# Fitting an antibody to a charged surface on a DUF982 protein

The site on this DUF982 domain-containing protein from Phyllobacterium mixes arginines and acidic residues with exposed backbone and a few hydrophobic side chains. Polar groups are costly to strip of water, so a binder must offer suitable partners to those it covers. The binder here is an antibody Fv. All structures and binding outcomes below are computed predictions, not measurements.

Target sequence: MRRLRFESVTVETRHVGRYRVIASVDAAADFLAHDWPTEKGPIHLRARIACLDALENALSADEAREAFIEAAKESGILIRDDR

Starting design: VH: EVQLVESGAEVKKPGSSVKVSCKASGGDTSRYADTWVRQAPGQGLEWVGGFINYIGIPNYAQKFQGRVTITADESTSTAYMELTSLTSEDTAVYYCARILNSYEELKVPWGQGTLVTVSS VL: DIQLTQSPSSLSASVGDRVTITCQASQDIFYDFNWYQQKPGKAPNLLIYDADILATGVPSRFRGSGSGTDFTFTISSLQPEDIATYYCQQGYDNITTFGQGTRLEIK

Predicted complex (target, then binder):
């Protein structure tokens, strides 16, 4: 399935005051590849690989989500969710 | 099932303000986004603004910047939309909706709509 | 802001016909795209989300497709209860935009 859904993650975008809600591996992969707002570090690459692996059923959607969160933390764009 | 109930219809004079409430009941979700959409008679849907509960900062359509305030009271499960400096062009039905985005599905319950009439 | 151009603005068709409505976004929005149905006097109702996923309880004659900028909504065999206005909608970057609507009538 192209859209492996997971519990959403909210990130900052290139536009101040605008946020993106990412709720699938497909959307995470697209954001990593095309819309990443800052410099890409080594954890960004790991997240891209994790998303591709999940789309090939070699990794779970939740594991890809965790990798995406770590990339967002590396770049300082993760919106905290304390709820 | 989440249900949204809006406050009653209002008749307002130009230049005044209106505050519409939207009370949520049922369901138990900690993560949601409230949105406000209006529809003038015979017209299409127009987004007014929204509020993601854990971000806590509302976002507004550019058209309404400076005139609209969207707030929420989590202790009463009630969202509010206040629109100021009303004109006859603000006559519309105002809907609240709650976006419930889970890993299983997206659900969007809607309130019944609140008619706001602005006339001299 | 992202604009959605919905076509046609109105449509008349017979029961059993295939109905097609299109919507074009002013920029690439991937799959952050939904379709709503609104019957007179009622609130809108979500039919399709993420471009092609049917909401719970929506009949299988409704179908969505597309990604990026070009999106299509289809009713495979029109039924009398499908008389409504249909709206496309996007929520990319927490900013929401609706198309202008397509009013669907039965001949």
């Amino acid at each position: 399935m192209r859209r492996l859904r997971f519990e959403s993650v909210t990130v900052e975008t290139r536009h101040v005051g605008r946020y993106r809600v990412i709720a699938s591996v497909d959307a995470a992969a697209d954001f990593l590849a095309h819309d990443w707002p800052t410099e890409k570090g080594p954890i960004h690459l790991r997240a891209r690989i994790a998303c591709l692996d999940a789309l090939e059923n070699a990794l779970s959607a939740d594991e890809a989500r965790e990798a995406f969160i770590e990339a967002a933390k590396e770049s300082g764009i993760l919106i905290r969710d304390d709820r | 099932e989440v249900q949204l109930v809006e406050s009653g219809a209002e008749v307002k004079k130009p230049g005044s303000s209106v505050k519409v409430s939207c009370k949520a009941s049922g369901g138990d979700t900690s993560r949601y986004a409230d949105t406000w959409v209006r529809q003038a008679p015979g017209q299409g849907l127009e987004w007014v603004g929204g509020f993601i509960n854990y971000i806590g900062i509302p976002n507004y359509a550019q058209k309404f910047q400076g005139r609209v305030t969207i707030t929420a009271d989590e202790s009463t499960s009630t969202a509010y939309m206040e629109l100021t400096s009303l004109t006859s062009e603000d006559t519309a039905v105002y809907y609240c909706a709650r976006i419930l985005n889970s890993y299983e599905e997206l659900k969007v319950p809607w309130g019944q709509g609140t008619l706001v009439t602005v006339s001299s | 802001d992202i604009q959605l151009t919905q076509s046609p603005s109105s449509l008349s068709a017979s029961v059993g016909d295939r109905v097609t409505i299109t919507c074009q976004a002013s920029q690439d929005i991937f799959y952050d795209f939904n379709w709503y149905q609104q019957k007179p006097g009622k609130a809108p109702n979500l039919l399709i989300y993420d471009a092609d996923i049917l909401a719970t309880g929506v009949p299988s004659r409704f179908r969505g497709s597309g990604s990026g900028t070009d999106f299509t909504f289809t009713i495979s065999s029109l039924q009398p209860e499908d008389i409504a206005t249909y709206y496309c909608q996007q929520g990319y970057d927490n900013i929401t935009t609706f198309g202008q609507g397509t009013r669907l009538e039965i001949k």

Numbering is sequential along each chain and follows no antibody scheme. Binder residues are marked heavy or light. Each mutant is built on and compared with the reference, the best design up to that point.

## 1. Heavy S102V

Heavy S102, in CDR-H3, hydrogen-bonds through its backbone to target R5. Engineered into the reference, the mutation is predicted to loosen binding greatly, and it is dropped. No reliable bound arrangement emerges. Valine has the same backbone groups, but its branched side chain may crowd or reshape the loop.

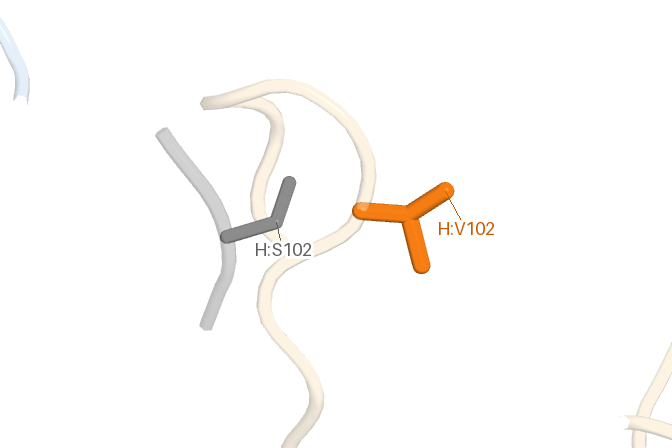
Heavy S102V is overlaid on the reference pose, with no target residue near enough to draw; close-ups show old side chains gray, new ones orange and target residues blue. The close-ups each come from a single predicted structure, whose polar contacts are dashed; the discussion ignores those that don't recur across predictions.

## 2. Heavy Y103A

Heavy Y103, in CDR-H3, rests against target F6. The binder bearing alanine is predicted to engage the target more tightly and becomes the reference. Alanine still meets target F6, although heavy Y54 loses contact with target R83. The ring appears dispensable, and a small side chain may fit more easily.

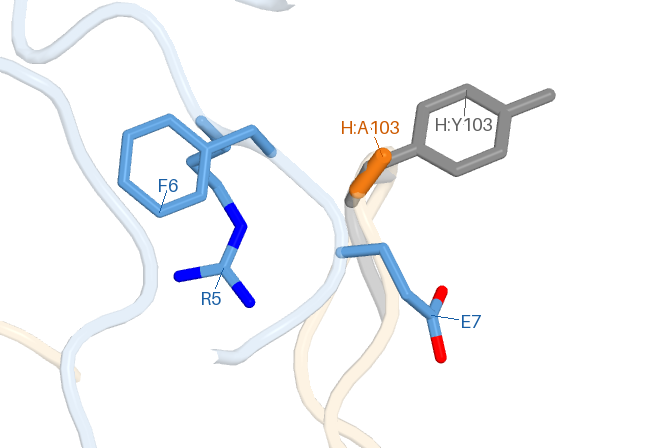
Heavy Y103A is shown with target R5, F6 and E7.

## 3. Light D50R and D52P

In CDR-L2, light D50 forms a salt bridge with target R5 and a backbone hydrogen bond to target R3, while light D52 pairs with the charge of R3. Carrying both mutations, the modelled complex appears far less stable, so the reference stands. The mutant cannot be placed reliably. Arginine probably repels the target's arginines, and proline removes an acid and constrains the backbone; either could be responsible.

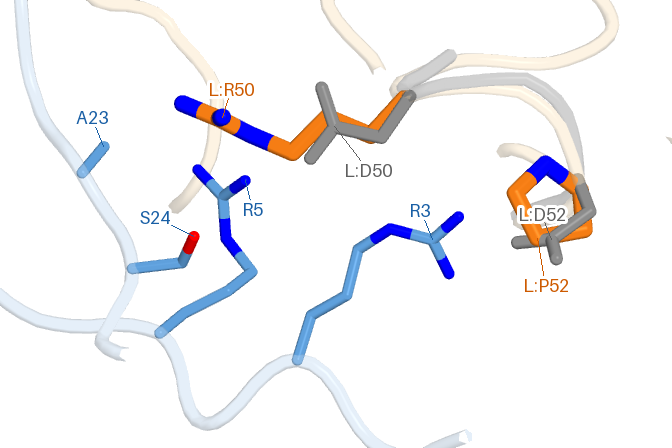
Light D50R and D52P are overlaid on the reference pose beside target R3, R5, A23 and S24.

## 4. Light Y92F

Light Y92, in CDR-L3, lies against target R20 and hydrogen-bonds to it and to target D35. Versus the reference, the mutant is predicted to be about as good a binder, and tyrosine stays. Phenylalanine keeps the packing without the hydrogen bonds, suggesting that the hydroxyl adds little net benefit.

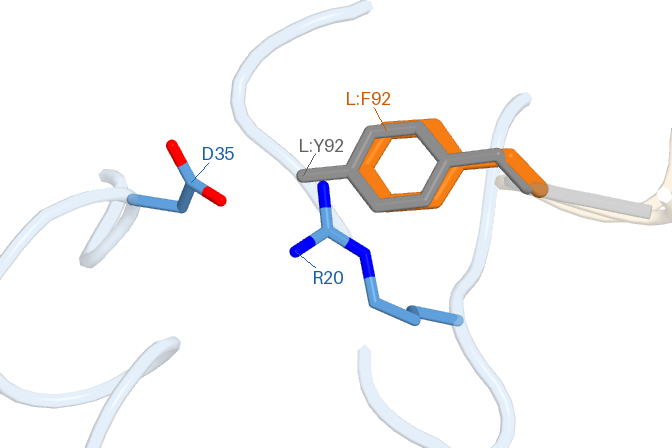
Light Y92F is shown with target R20 and D35.

## 5. Heavy I55S, G56D and E105D

In CDR-H2, heavy I55 contacts target Y19, and heavy G56 has no consistent partner. Heavy E105, in CDR-H3, grazes target R5. The prediction classes this mutant as strongly affinity-reducing, and it is discarded. Its binding geometry is uncertain. Lost hydrophobic contact or lost glycine flexibility could contribute, but the mutations cannot be separated.

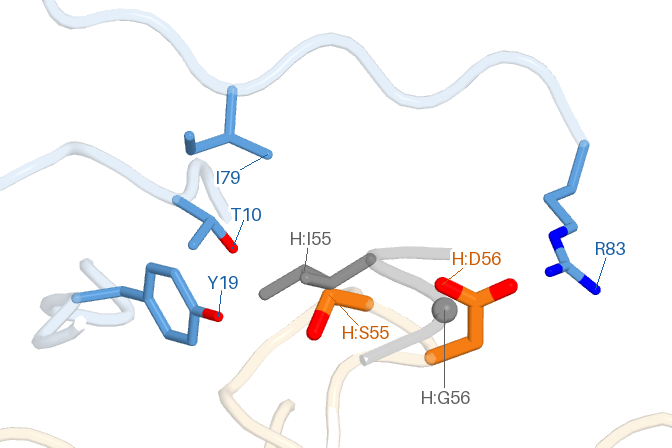
Heavy I55S and G56D are overlaid on the reference pose beside target T10, Y19, I79 and R83.

## 6. Light Y31F and D93E

Light Y31, in CDR-L1, touches target R3 and D26. Light D93, in CDR-L3, contacts target R18 and forms a salt bridge with R20. Here the pair raises predicted binding, and both carry forward.

Light F31 keeps its contacts and adds target A27. Light E93 gives up that salt bridge but lies along target T13, R18 and R20 and hydrogen-bonds to H15. A less polar ring, a longer acid or both may account for the gain.

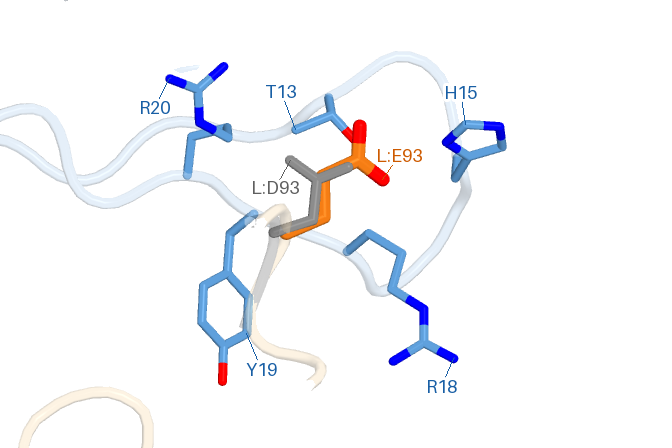
Light D93E is shown with target T13, H15, R18, Y19 and R20.

## 7. Heavy S102D and light F31D

The backbone of heavy S102 bonds to target R5, and light F31 covers target R3, D26 and A27. Introduced into the reference, these mutations loosen predicted binding sharply, and neither is kept. The model settles on no dependable placement. An acid near target D26 may be repelled, and heavy position 102 may again resist replacement.

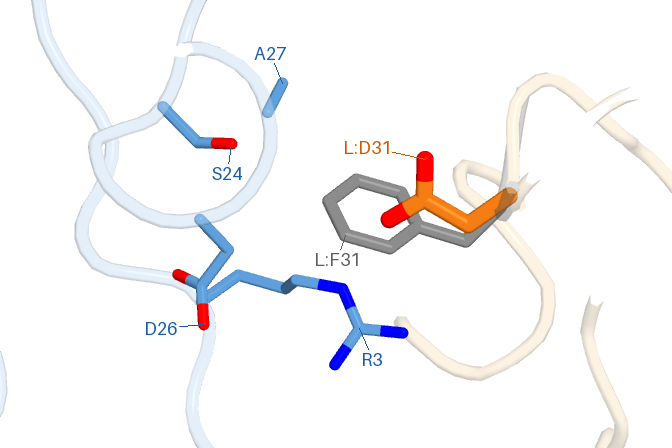
Light F31D is overlaid on the reference pose beside target R3, S24, D26 and A27.

## 8. Heavy N101H

Heavy N101, in CDR-H3, hydrogen-bonds to target R5. The binder bearing histidine is expected to engage the target far less tightly, so asparagine remains. The new contacts cannot be assigned with confidence. The bulkier ring may be unable to reproduce the amide's bonding geometry.

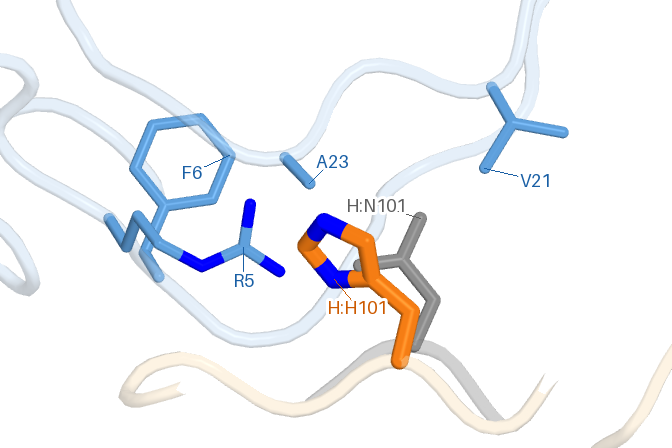
Heavy N101H is overlaid on the reference pose beside target R5, F6, V21 and A23.

## 9. Heavy R31K

Heavy R31, in CDR-H1, pairs with target D81 and hydrogen-bonds to the side chain and backbone of target S8. Carrying lysine, the modelled complex appears more stable, and this becomes the reference. Lysine keeps those interactions and restores a salt bridge to target E7 seen in the starting design. Its compact charged tip may fit better between the acids.

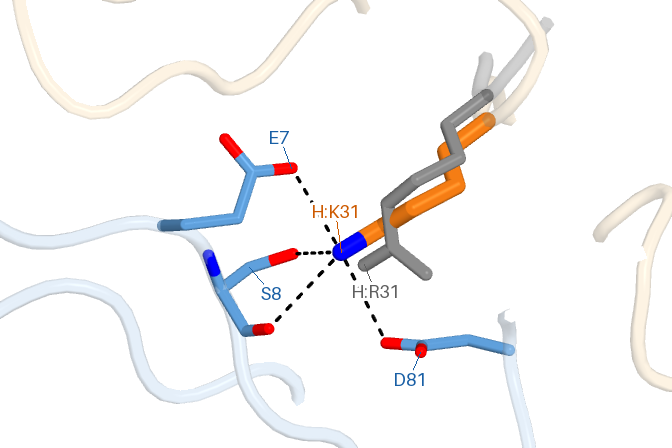
Heavy R31K is shown with target E7, S8 and D81.

## 10. Light F31L and Y92D

Light F31 sits against target R3, D26 and A27, while light Y92 bonds to target R20 and D35. Versus the reference, this mutant is predicted to be the weaker binder and is set aside.

Leucine keeps the same partners, but aspartate loses the hydrogen bonds and only skims target R20. Light E93 trades packing against that arginine for a salt bridge. Losing the ring at light 92 is a plausible cause, though leucine may also contribute.

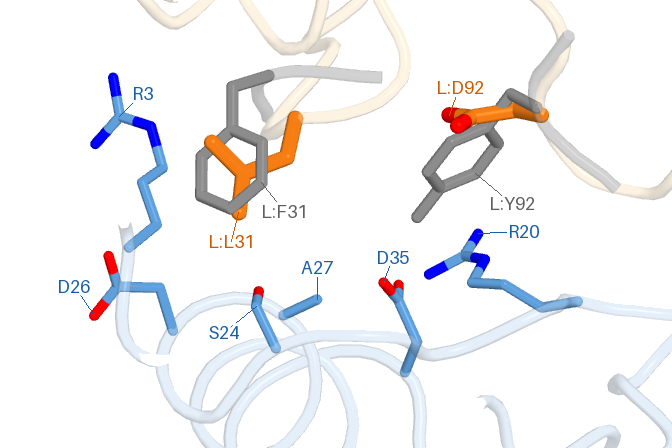
Light F31L and Y92D are shown with target R3, R20, D26, A27 and D35.

## 11. Heavy Y54I and light I95G

Heavy Y54, in CDR-H2, hydrogen-bonds to target T10 and spans T10, I79 and D81. Light I95, in CDR-L3, leans on target R18. Built into the reference, the mutations greatly loosen computed binding and are dropped.

Heavy I54 retains only target D81, and light G95 makes no lasting contact. Light E93 loses target H15 and R18, although light N94 picks up the latter. Shrinking both side chains probably leaves too little surface in contact.

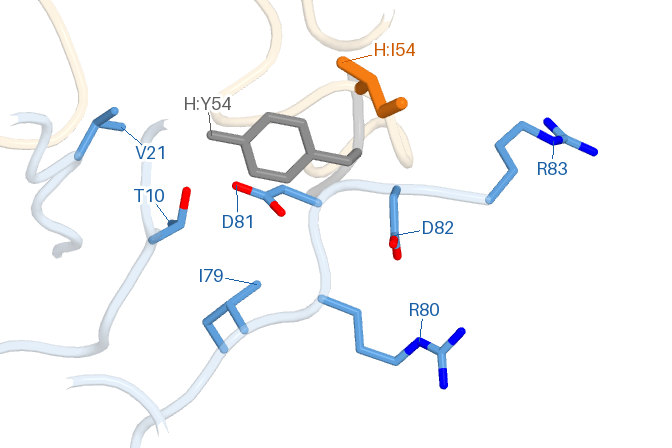
Heavy Y54I is shown with target residues including T10, I79 and D81.

## 12. Heavy N101H

This mutation recurs on a reference that now has heavy K31, and in which heavy N101 bonds to target R5 and touches V21. The binder bearing histidine is again predicted to engage far less tightly and is rejected. It again lacks a trustworthy bound structure, supporting a local preference for the smaller amide.

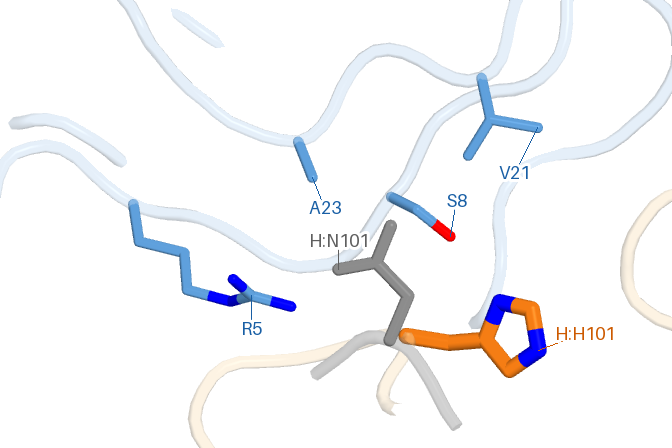
Heavy N101H is shown with target R5, S8, V21 and A23.

## 13. Heavy Y54K with light F30E and N94F

Heavy Y54 contacts target T10, I79 and D81. Light F30, in CDR-L1, meets target D26, A27 and D30. Light N94, in CDR-L3, rests on target Y19 and bonds to its backbone. Carrying these mutations, the computed complex appears far less stable, and the reference is unchanged. With the pose unresolved, plausible causes include losing the tyrosine ring and placing glutamate near target acids.

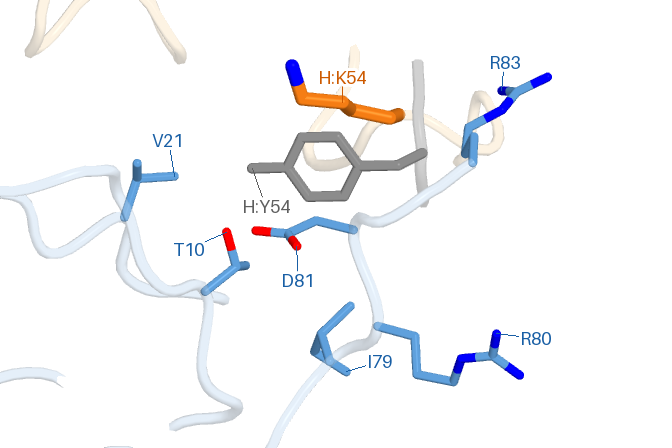
Heavy Y54K is overlaid on the reference pose beside target residues including T10, I79, D81 and R83.

## 14. Light I53D, A55K and N94T

In CDR-L2, light I53 brushes target R3, and light A55 has no regular partner. Light N94 bonds to the backbone of target Y19 through both its side chain and its backbone. Versus the reference, this mutant is predicted to be the stronger binder, and all three mutations carry forward.

Light T94 keeps the backbone pairing and packing but loses the side-chain bond. Light D53 only skims target M1, R2 and R3, and light K55 has no consistent contact. Heavy N59 gains a hydrogen bond to the backbone of target G17, while light E93 loses a salt bridge to target R18. These contacts do not clearly explain the gain.

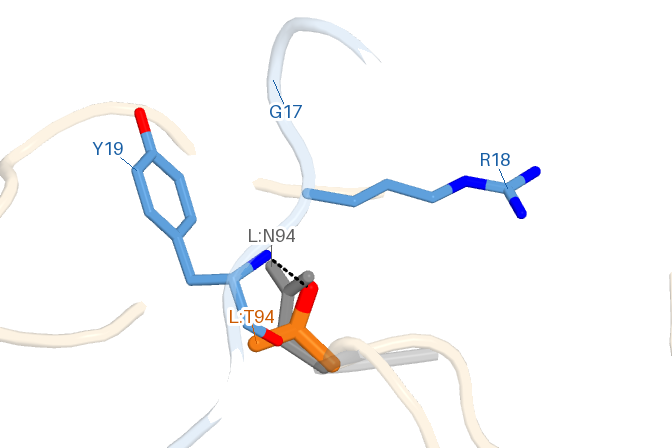
Light N94T is shown with target G17, R18 and Y19.

## 15. Light F31N, Y92H and E93Y

Light F31 covers target R3, D26 and A27, light Y92 engages target R20 and D35, and light E93 reaches target T13, H15, R18 and R20. Here the mutations lower predicted binding and are not retained.

Light N31 and H92 merely graze target D26 and R20, respectively, and light Y93 shifts to target V21. Light D50 and T94 lose their backbone hydrogen bonds, while light F30 gains target D26 and A27. The light chain seems to settle into a less favorable position.

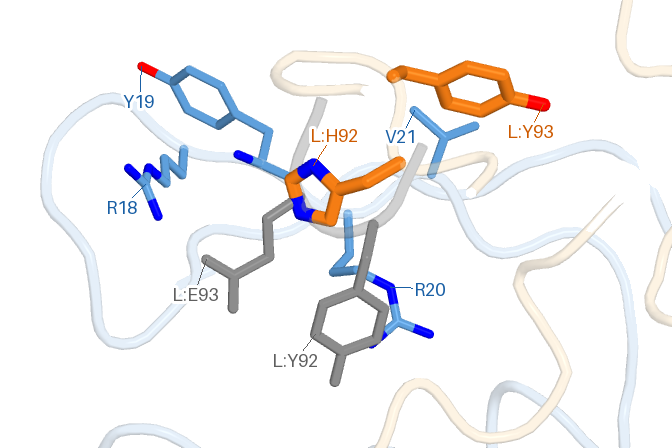
Light E93Y and Y92H are shown with target R18, Y19, R20 and V21, with the reference overlaid on the mutant's pose.

## 16. Heavy N101L, A103G and E104K

In CDR-H3, heavy N101 contacts target R5 and V21, heavy A103 meets target F6, and heavy E104 brushes target R5. Engineered into the reference, the mutations loosen modelled binding and are discarded.

The backbones of heavy L101 and G103 bond to target S8 and E7, respectively, and heavy K104 lies against target R5 and F6. However, heavy 101 and 102 no longer bond to target R5, and light D1 loses its salt bridge to target R18. The new contacts apparently fail to repay those losses.

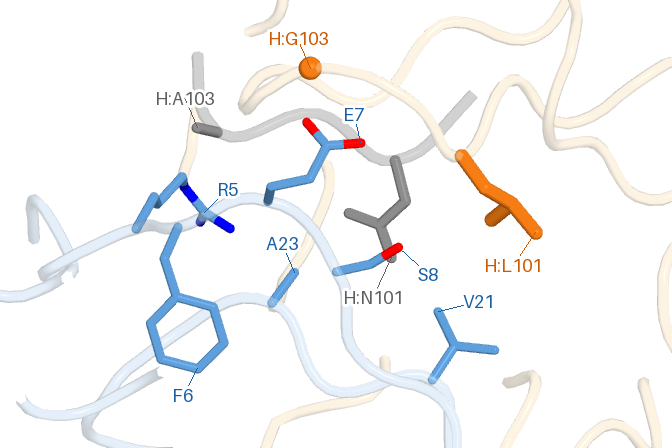
Heavy N101L and A103G are shown with target R5, F6, E7, S8 and V21.

## 17. Light D32L

Light D32, in CDR-L1, makes only glancing contact with target R20. The binder bearing leucine is predicted to engage less tightly, so aspartate stays.

Leucine scarcely reaches target R20 and A27. Light E93 loses target T13 and H15 but gains a salt bridge to R18, and light Y92 gains a backbone hydrogen bond to target R20. The aspartate may help indirectly, by offsetting positive charge or positioning CDR-L3.

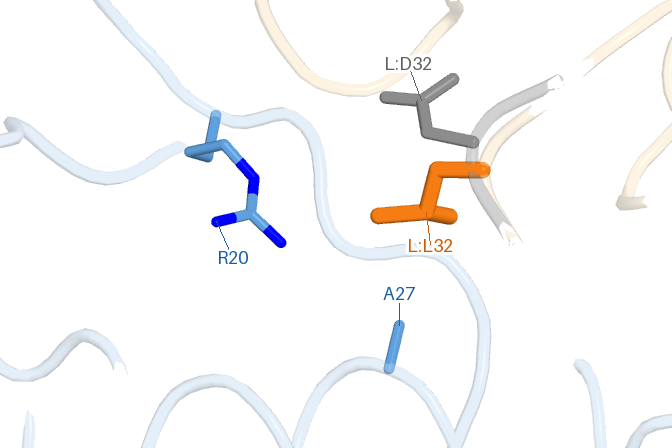
Light D32L is shown with target R20 and A27.

## 18. Light F30S

Light F30 rests against target D30 in the current reference. Carrying serine, the modelled complex appears about as stable, and phenylalanine stays. Serine hydrogen-bonds to the same aspartate, which may compensate for the lost packing.

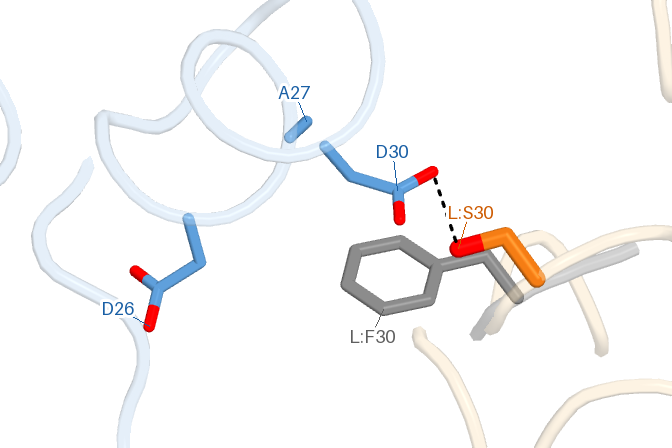
Light F30S is shown with target D26, A27 and D30.

## The resulting design

Mutant 14 is the best design overall, with far better predicted binding than the start. It carries heavy R31K and Y103A with light Y31F, I53D, A55K, D93E and N94T.

Final design: VH: EVQLVESGAEVKKPGSSVKVSCKASGGDTSKYADTWVRQAPGQGLEWVGGFINYIGIPNYAQKFQGRVTITADESTSTAYMELTSLTSEDTAVYYCARILNSAEELKVPWGQGTLVTVSS VL: DIQLTQSPSSLSASVGDRVTITCQASQDIFFDFNWYQQKPGKAPNLLIYDADDLKTGVPSRFRGSGSGTDFTFTISSLQPEDIATYYCQQGYETITTFGQGTRLEIK

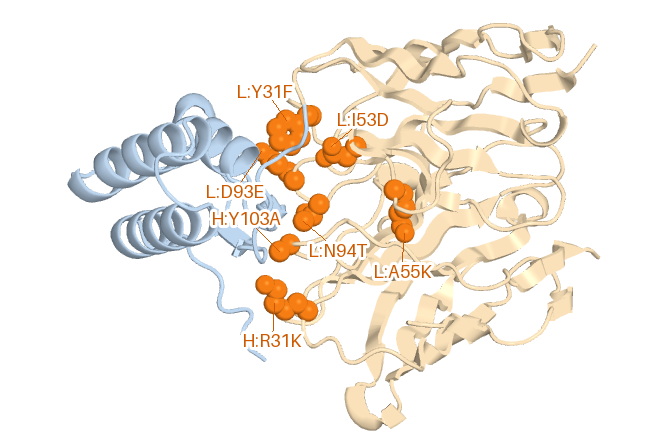
The whole final complex is shown with the target pale blue, the binder pale orange and side chains that differ from the start as orange spheres.

## What this target wants from a binder

On the heavy chain, the predictions favor compact CDR-H3 residues against target R5 and F6: asparagine at 101, serine at 102 and alanine at 103. They also favor lysine at heavy 31, between target E7 and D81. Single mutations support each choice. Heavy Y54 and I55 supply aromatic and aliphatic packing around target T10, Y19 and I79, though the evidence for keeping them comes from combined mutations.

On the light chain, the favored pattern has acids at 50 and 52 facing target R3 and R5, phenylalanine at 31, and glutamate at 93 reaching target T13 and H15. Light 94 pairs its backbone with target Y19, while light D1 and I95 contact target R18. These preferences rest on contacts and combined mutations. Single mutations show that aspartate is preferred to leucine at light 32, and that light 92 accepts tyrosine or phenylalanine and light 30 phenylalanine or serine.

The predictions disfavor histidine at heavy 101 and valine at heavy 102. More tentatively, they argue against positive charge at light 50, acids at light 30 or 31, and loss of the six-membered rings at heavy 54 and light 92.